Researcher: The target is the DUF2141 domain-containing protein from Algibacter mikhailovii: MNLFIKITVLFMFLVALNEKQEAKTFDIKVIVKNAESDKGKMFFGLHDNEDDFLKKEVRGEIELISKNTSSTIFKNVPVGTYAISVFHDENDNGQLDTNSFGIPNESYGCSNNARGFMGPPKWKNAKFELRDKNLTLTIDL

The starting minibinder is: MNFYQWDFEEIFERRKDSMTRSELREFAFLFKEQQVRMLPRRNQGRFEDYFDRTLDENGGEFTREEILEIFEYFKDLKRQ

Modeller: None of these binders has been made or tested; structures and binding effects alike are predictions.

Researcher: Assume the binder takes p.Tyr4Asn, p.Trp6Tyr and p.Lys78Tyr. Is binding predicted to drop?

Modeller: No, it's predicted to rise, making this the running best. In the binder's opening loop, Asn4 meets target Leu54 and Lys55, where tyrosine had no stable contact. Tyr6 keeps tryptophan's packing against target Ile103, Pro104, Gly119 and Pro120, and adds a hydrogen bond to target Tyr108. Tyr78, in helix 4, lies against target Phe117 as lysine did. No substitution can be credited alone.

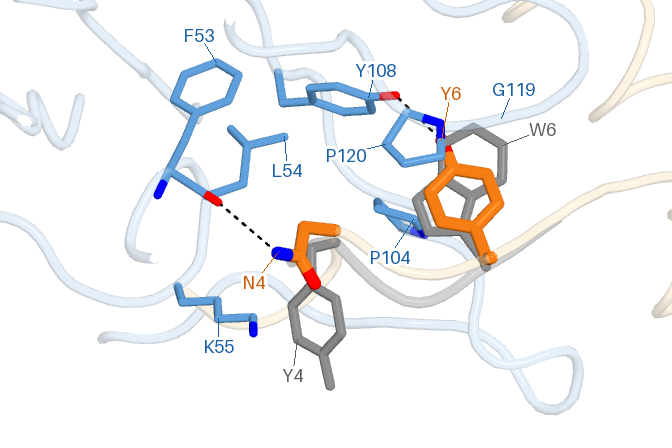
p.Trp6Tyr and p.Tyr4Asn near target Leu54, Lys55 and Tyr108, with old side chains gray, new ones orange and target residues blue. Only one of the repeated predictions is pictured each time, with dashes for its possible hydrogen bonds; the text follows the consensus of the predictions, so the two can differ.

Researcher: Do p.Gln5Asn, p.Glu9Tyr and p.Gln34His make it stick better?

Modeller: No, predicted binding stays roughly level, so they aren't kept. His34, in helix 2, retains glutamine's hydrogen bond to the target's Pro104 backbone and adds packing on its Ile103 and Tyr108. Tyr9, in helix 1, largely loses touch with target Met118, while position 5 remains peripheral.

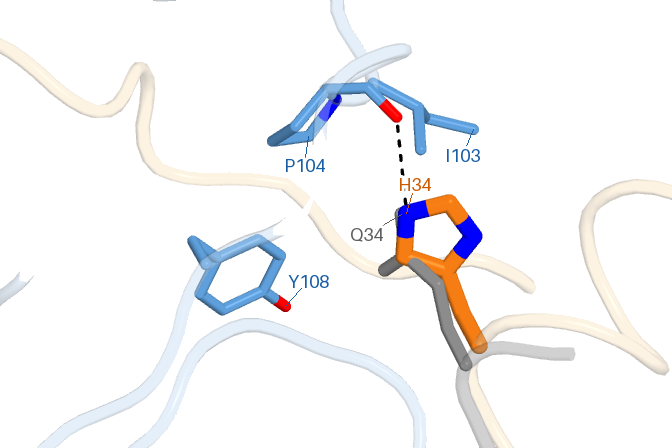
p.Gln34His beside target Ile103, Pro104 and Tyr108.

Researcher: Is complex formation favoured or disfavoured by p.Gln34His alone?

Modeller: Neither, in the predictions, and the running best stands. Histidine preserves the backbone hydrogen bond and touches target Ile103, which apparently adds little.

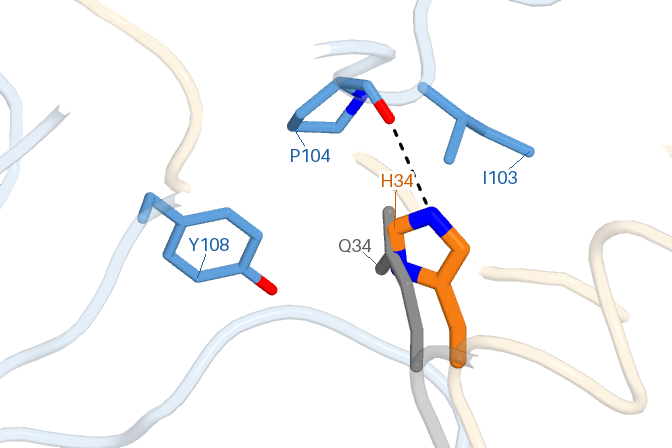
p.Gln34His with target Ile103, Pro104 and Tyr108.

Researcher: Suppose we introduce p.Glu9Gly. Should binding fall?

Modeller: No, it's predicted to hold level, and Glu9 stays. Glycine gives up most of the contact with target Met118, suggesting that glutamate's packing there is dispensable.

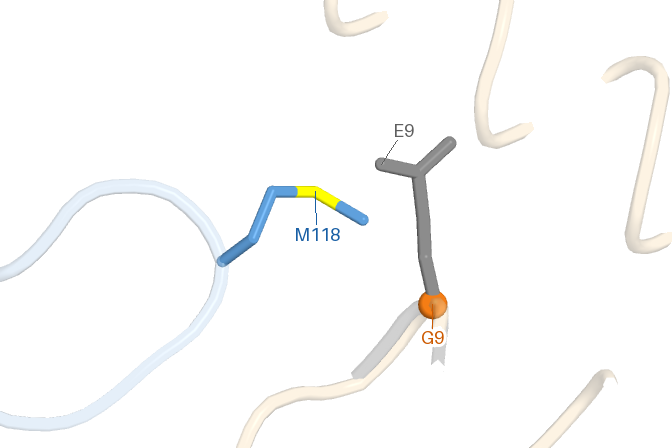
p.Glu9Gly next to target Met118.

Researcher: Does p.Phe27Ser tighten binding?

Modeller: No, predicted binding is about the same, so it isn't adopted. This helix 2 position trades packing on target Phe101 for a hydrogen bond to target Asn99. Binder Ile11 now reaches Phe101, perhaps compensating.

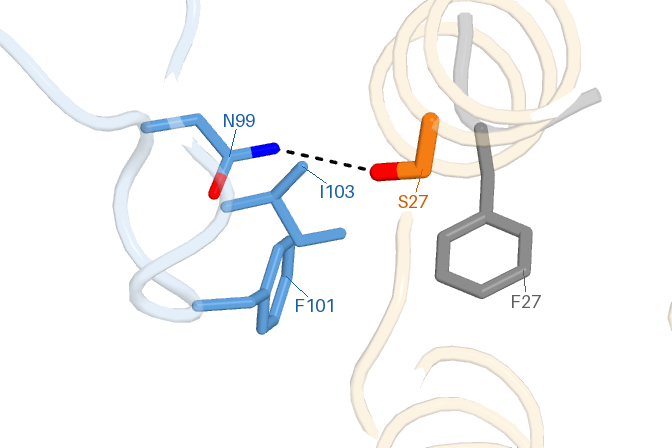
p.Phe27Ser among target Asn99, Phe101 and Ile103.

Researcher: Do p.Asp7Ile, p.Met19Tyr and p.Met38Trp favour the complex?

Modeller: They strongly disfavour it in the predictions and are dropped. Loop residues Asp7 and Met19 grazed target Met118 and packed on target Phe101, respectively. Met38, in helix 2, lay along target Arg115, Gly116 and Phe117. Tryptophan might crowd that stretch, but without a reliable binding mode the cause is uncertain.

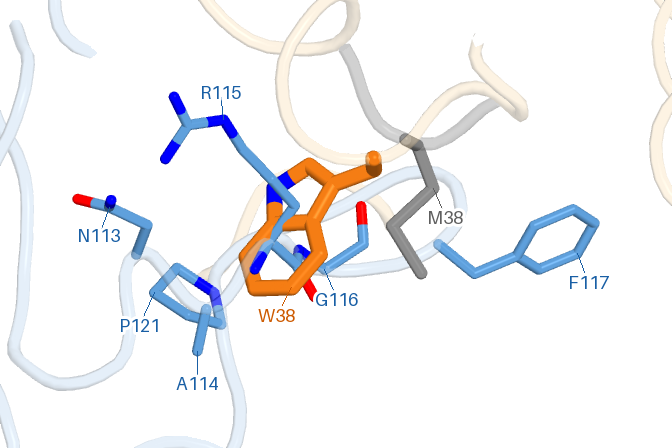
p.Met38Trp overlaid on the earlier pose, near target Arg115, Gly116 and Phe117.

Researcher: Assume p.Tyr6Phe, p.Phe31Met and p.Tyr78Glu. Is binding expected to drop?

Modeller: Yes, it's predicted to drop, so the running best holds. Phe6 packs as tyrosine did but lacks the hydroxyl that bonds to target Tyr108. Met31, in helix 2, still touches target Met118, and Glu78 still touches target Phe117, though both positions lose aromatic rings. Any of these could contribute.

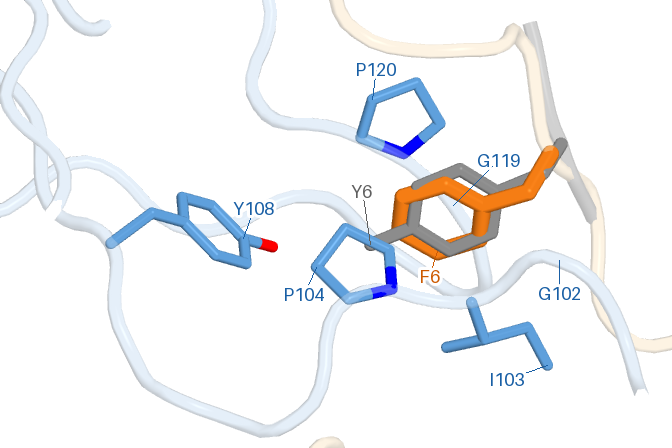
p.Tyr6Phe near target Ile103, Pro104, Tyr108 and Pro120.

Researcher: Does pairing p.Gln34His with p.Met38Val improve the grip?

Modeller: Yes, predicted binding improves, and both join the running best. His34 packs on target Ile103 and Pro104, keeping the backbone hydrogen bond. The shorter Val38 leaves target Gly116 but still meets Arg115 and Phe117. Since histidine alone was neutral, I infer that valine matters, by itself or through the pairing.

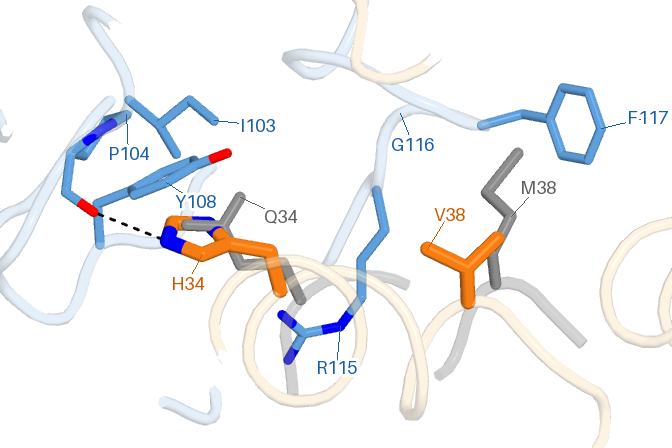
p.Gln34His and p.Met38Val with target Ile103, Pro104, Arg115 and Phe117.

Researcher: Is the complex favoured or disfavoured by p.Asn2Gly, p.Glu9Gln and p.Phe74Val?

Modeller: Disfavoured, as modelled, so they're set aside. Gly2 loses most of its contact with target Lys55, while Gln9 still meets target Met118. In helix 4, Val74 touches target Phe117 but no longer reaches Met118, and binder Gln35 also loses its packing there. Thinner cover for that methionine is one plausible cause.

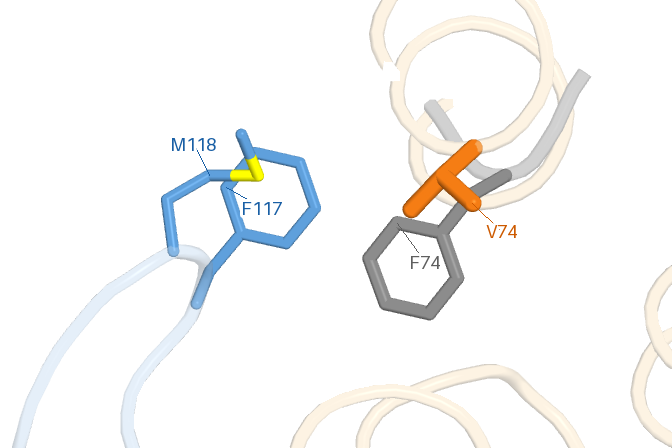
p.Phe74Val beside target Phe117 and Met118.

Researcher: With p.Tyr6Trp, p.Asp7Ile and p.Gln35Val, would binding weaken?

Modeller: Yes, it's predicted to weaken sharply, with no dependable docking, and none is kept. Tryptophan lacks Tyr6's hydroxyl, although the starting design accommodated it. Valine's side chain cannot replace the hydrogen bonds from Gln35, in helix 2, to the backbone of target Gly116 and Met118. Ile7 has now appeared in both large losses, but never alone.

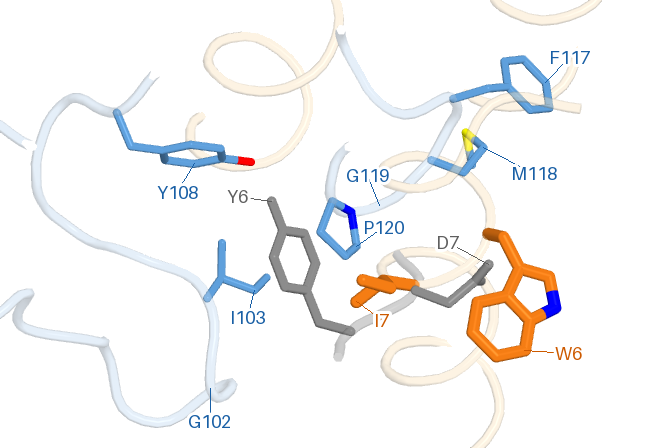
p.Tyr6Trp and p.Asp7Ile overlaid on the earlier pose, near target Ile103, Tyr108 and Met118.

Researcher: Does p.Phe3Met make the binder hold on better?

Modeller: Yes, binding is predicted to improve, giving a new running best. This loop residue keeps its backbone hydrogen bond with target Leu54 and its packing on the target's Leu54, Leu96, Pro104 and Tyr108, and now also reaches Pro120. Binder Met1 gains contact with Leu54 and Leu96 too. A flexible chain probably fits this hydrophobic patch better than a rigid ring.

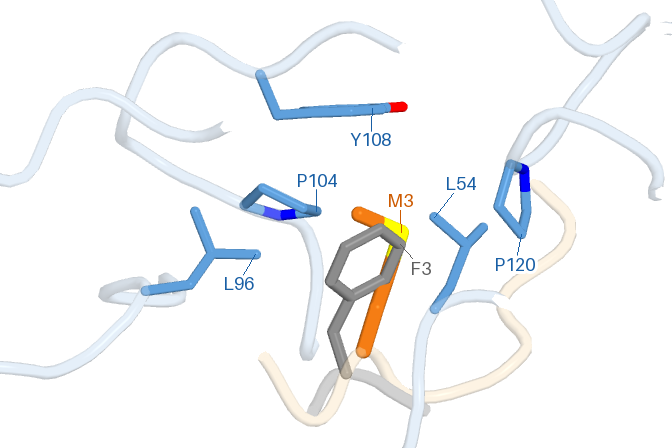
p.Phe3Met among target Leu54, Leu96, Pro104, Tyr108 and Pro120.

Researcher: How is complex formation affected by p.Tyr6Asn, p.Glu23Arg and p.Tyr78Phe?

Modeller: It's predicted to be disfavoured, so they aren't retained. Asn6 only brushes target Pro120, giving up tyrosine's packing and its bond to target Tyr108. That probably outweighs the gains of Arg23, in helix 2, which hydrogen-bonds to target Ser100 and packs on the Phe101 that glutamate only grazed. Phe78 still meets target Phe117.

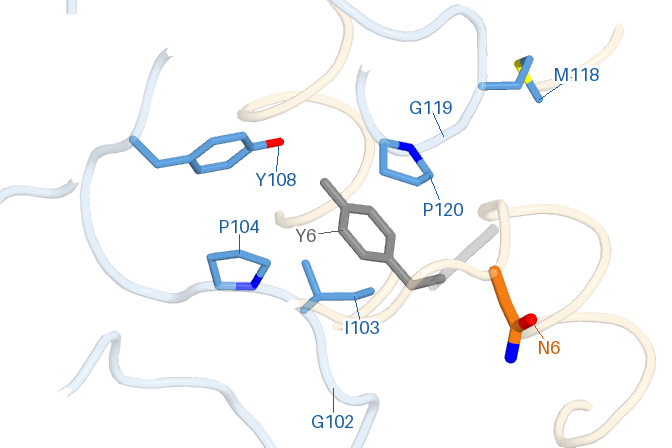
p.Tyr6Asn near target Ile103, Pro104, Tyr108 and Pro120.

Researcher: Assume p.Met3Leu, p.Leu30Ala and p.Glu33Arg. Is binding predicted to fall?

Modeller: No, it's predicted to rise, and all three enter the running best. Leu3 keeps the backbone bond and contacts with target Leu54, Pro104 and Tyr108, but loses Leu96 and Pro120. In helix 2, Ala30 still touches target Ile103. Arg33 forms a salt bridge with target Glu36, where the like-charged glutamate had no stable partner. That is an attractive explanation, though this step doesn't isolate it.

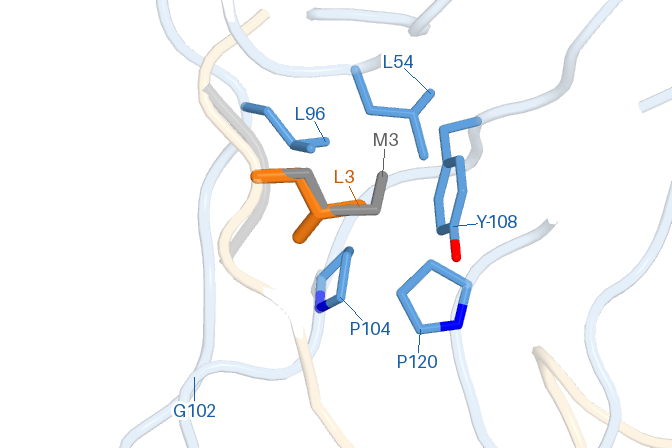
p.Met3Leu with target Leu54, Leu96, Pro104 and Tyr108.

Researcher: Does p.Gln5Leu strengthen binding?

Modeller: No, predicted binding is far worse, with no trustworthy arrangement of the complex, so Gln5 stays. It only skimmed target Pro120, and the contacts don't explain such a loss. Asparagine was tolerated earlier, so this loop position may prefer a polar residue.

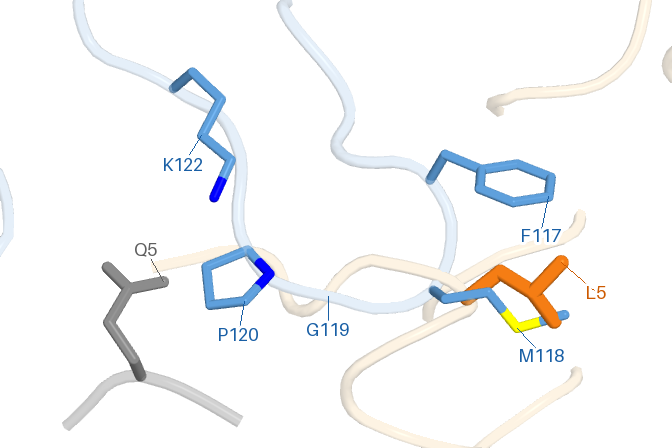
p.Gln5Leu overlaid on the earlier pose, near target Gly119, Pro120 and Lys122.

Researcher: Do p.Glu9Asp, p.Phe27Trp and p.Phe31Gln favour or disfavour the complex?

Modeller: They heavily disfavour it in the predictions, leaving no credible pose, and are discarded. Phe27 packed on target Phe101 and Ile103, while Glu9 and Phe31 met target Met118. Position 9 tolerated even glycine, so I would sooner suspect tryptophan's bulk or polar glutamine at a hydrophobic contact.

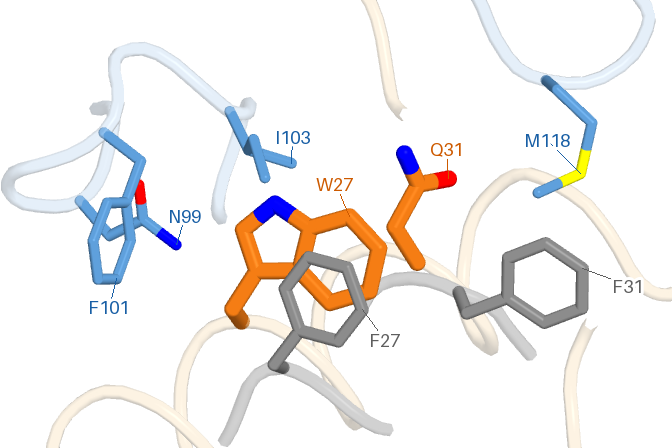
p.Phe27Trp and p.Phe31Gln with target Phe101, Ile103 and Met118.

Researcher: If we introduce p.Glu9His, p.Glu26Ile and p.Arg33Val, should binding drop?

Modeller: Yes, it's predicted to drop steeply, so the running best is unchanged. Glu9 touched target Met118, and Glu26, in helix 2, lay against target Asn99 and Phe101. Valine cannot maintain Arg33's salt bridge with target Glu36, and two new beta-branched residues might strain the helix. With the docking unresolved, these remain guesses.

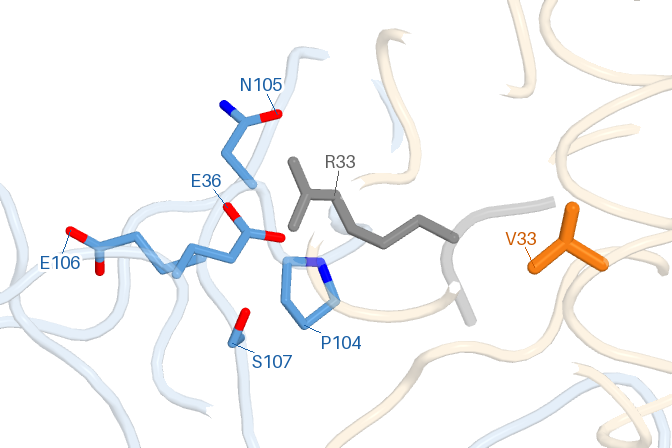
p.Arg33Val overlaid on the earlier pose, near target Glu36 and Asn105.

Researcher: Do p.Tyr6Ile and p.Arg33Gln make it stick better?

Modeller: No, predicted binding is much worse, and neither is kept. Of tyrosine's target partners, Ile6 retains only Pro104, and the hydrogen bond to Tyr108 is gone. Gln33 exchanges the salt bridge for a hydrogen bond to the target's Asn105 backbone. Both losses probably matter, but their shares are unknown.

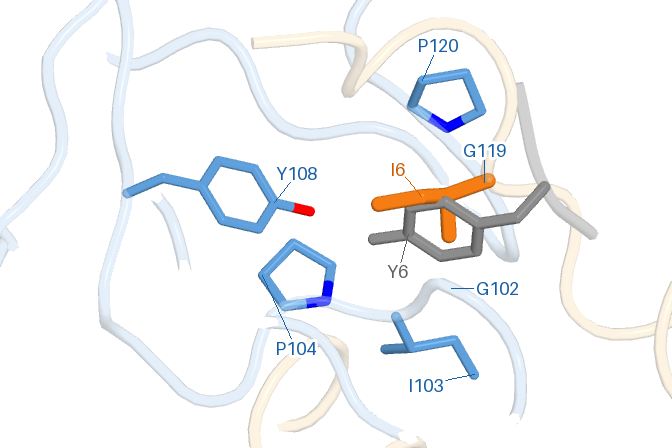
p.Tyr6Ile near target Ile103, Pro104, Tyr108 and Pro120.

Researcher: Which design is best overall?

Modeller: The one from the step that introduced Arg33, predicted to bind far better than the start, with a confidently modelled interface. Relative to the start, it carries p.Phe3Leu, p.Tyr4Asn, p.Trp6Tyr, p.Leu30Ala, p.Glu33Arg, p.Gln34His, p.Met38Val and p.Lys78Tyr.

Its sequence is: MNLNQYDFEEIFERRKDSMTRSELREFAFAFKRHQVRVLPRRNQGRFEDYFDRTLDENGGEFTREEILEIFEYFKDLYRQ

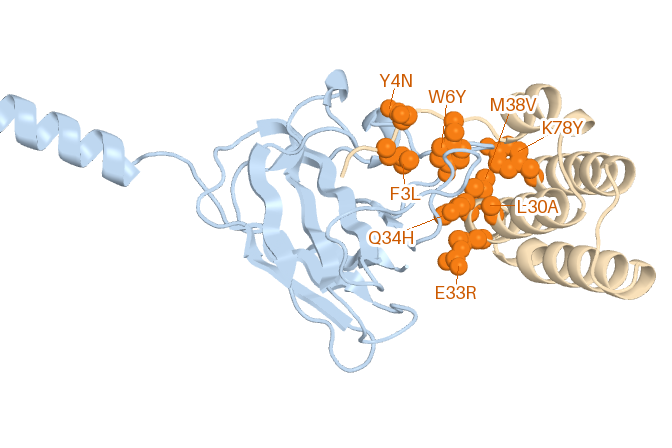
The final complex, with the target pale blue, the binder pale orange and side chains that differ from the start as orange spheres.

Researcher: What does this target want from a binder?

Modeller: The predictions favour hydrophobic cover for its loop residues Phe101, Ile103, Pro104, Phe117 and Met118, secured by hydrogen bonds to its backbone. In the binder's opening loop, they favour methionine or leucine at 3, against target Leu54, and tyrosine at 6, which both packs and bonds to target Tyr108.

In the binder's helices, the preferred designs keep phenylalanines at 8, 31 and 74 around target Met118, with Gln35 bonding to the backbone there. They pair His34 with a compact Val38, set Tyr78 against target Phe117, and place Arg33 opposite target Glu36. Binder positions 9 and 27 can shrink with little predicted cost.

The predictions argue against leucine at binder position 5. Less certainly, because these changes came in groups, they discourage replacing Tyr6 or Arg33, putting isoleucine at 7 or tryptophan at 27 or 38, and stripping the rings or hydrogen bonds around target Met118.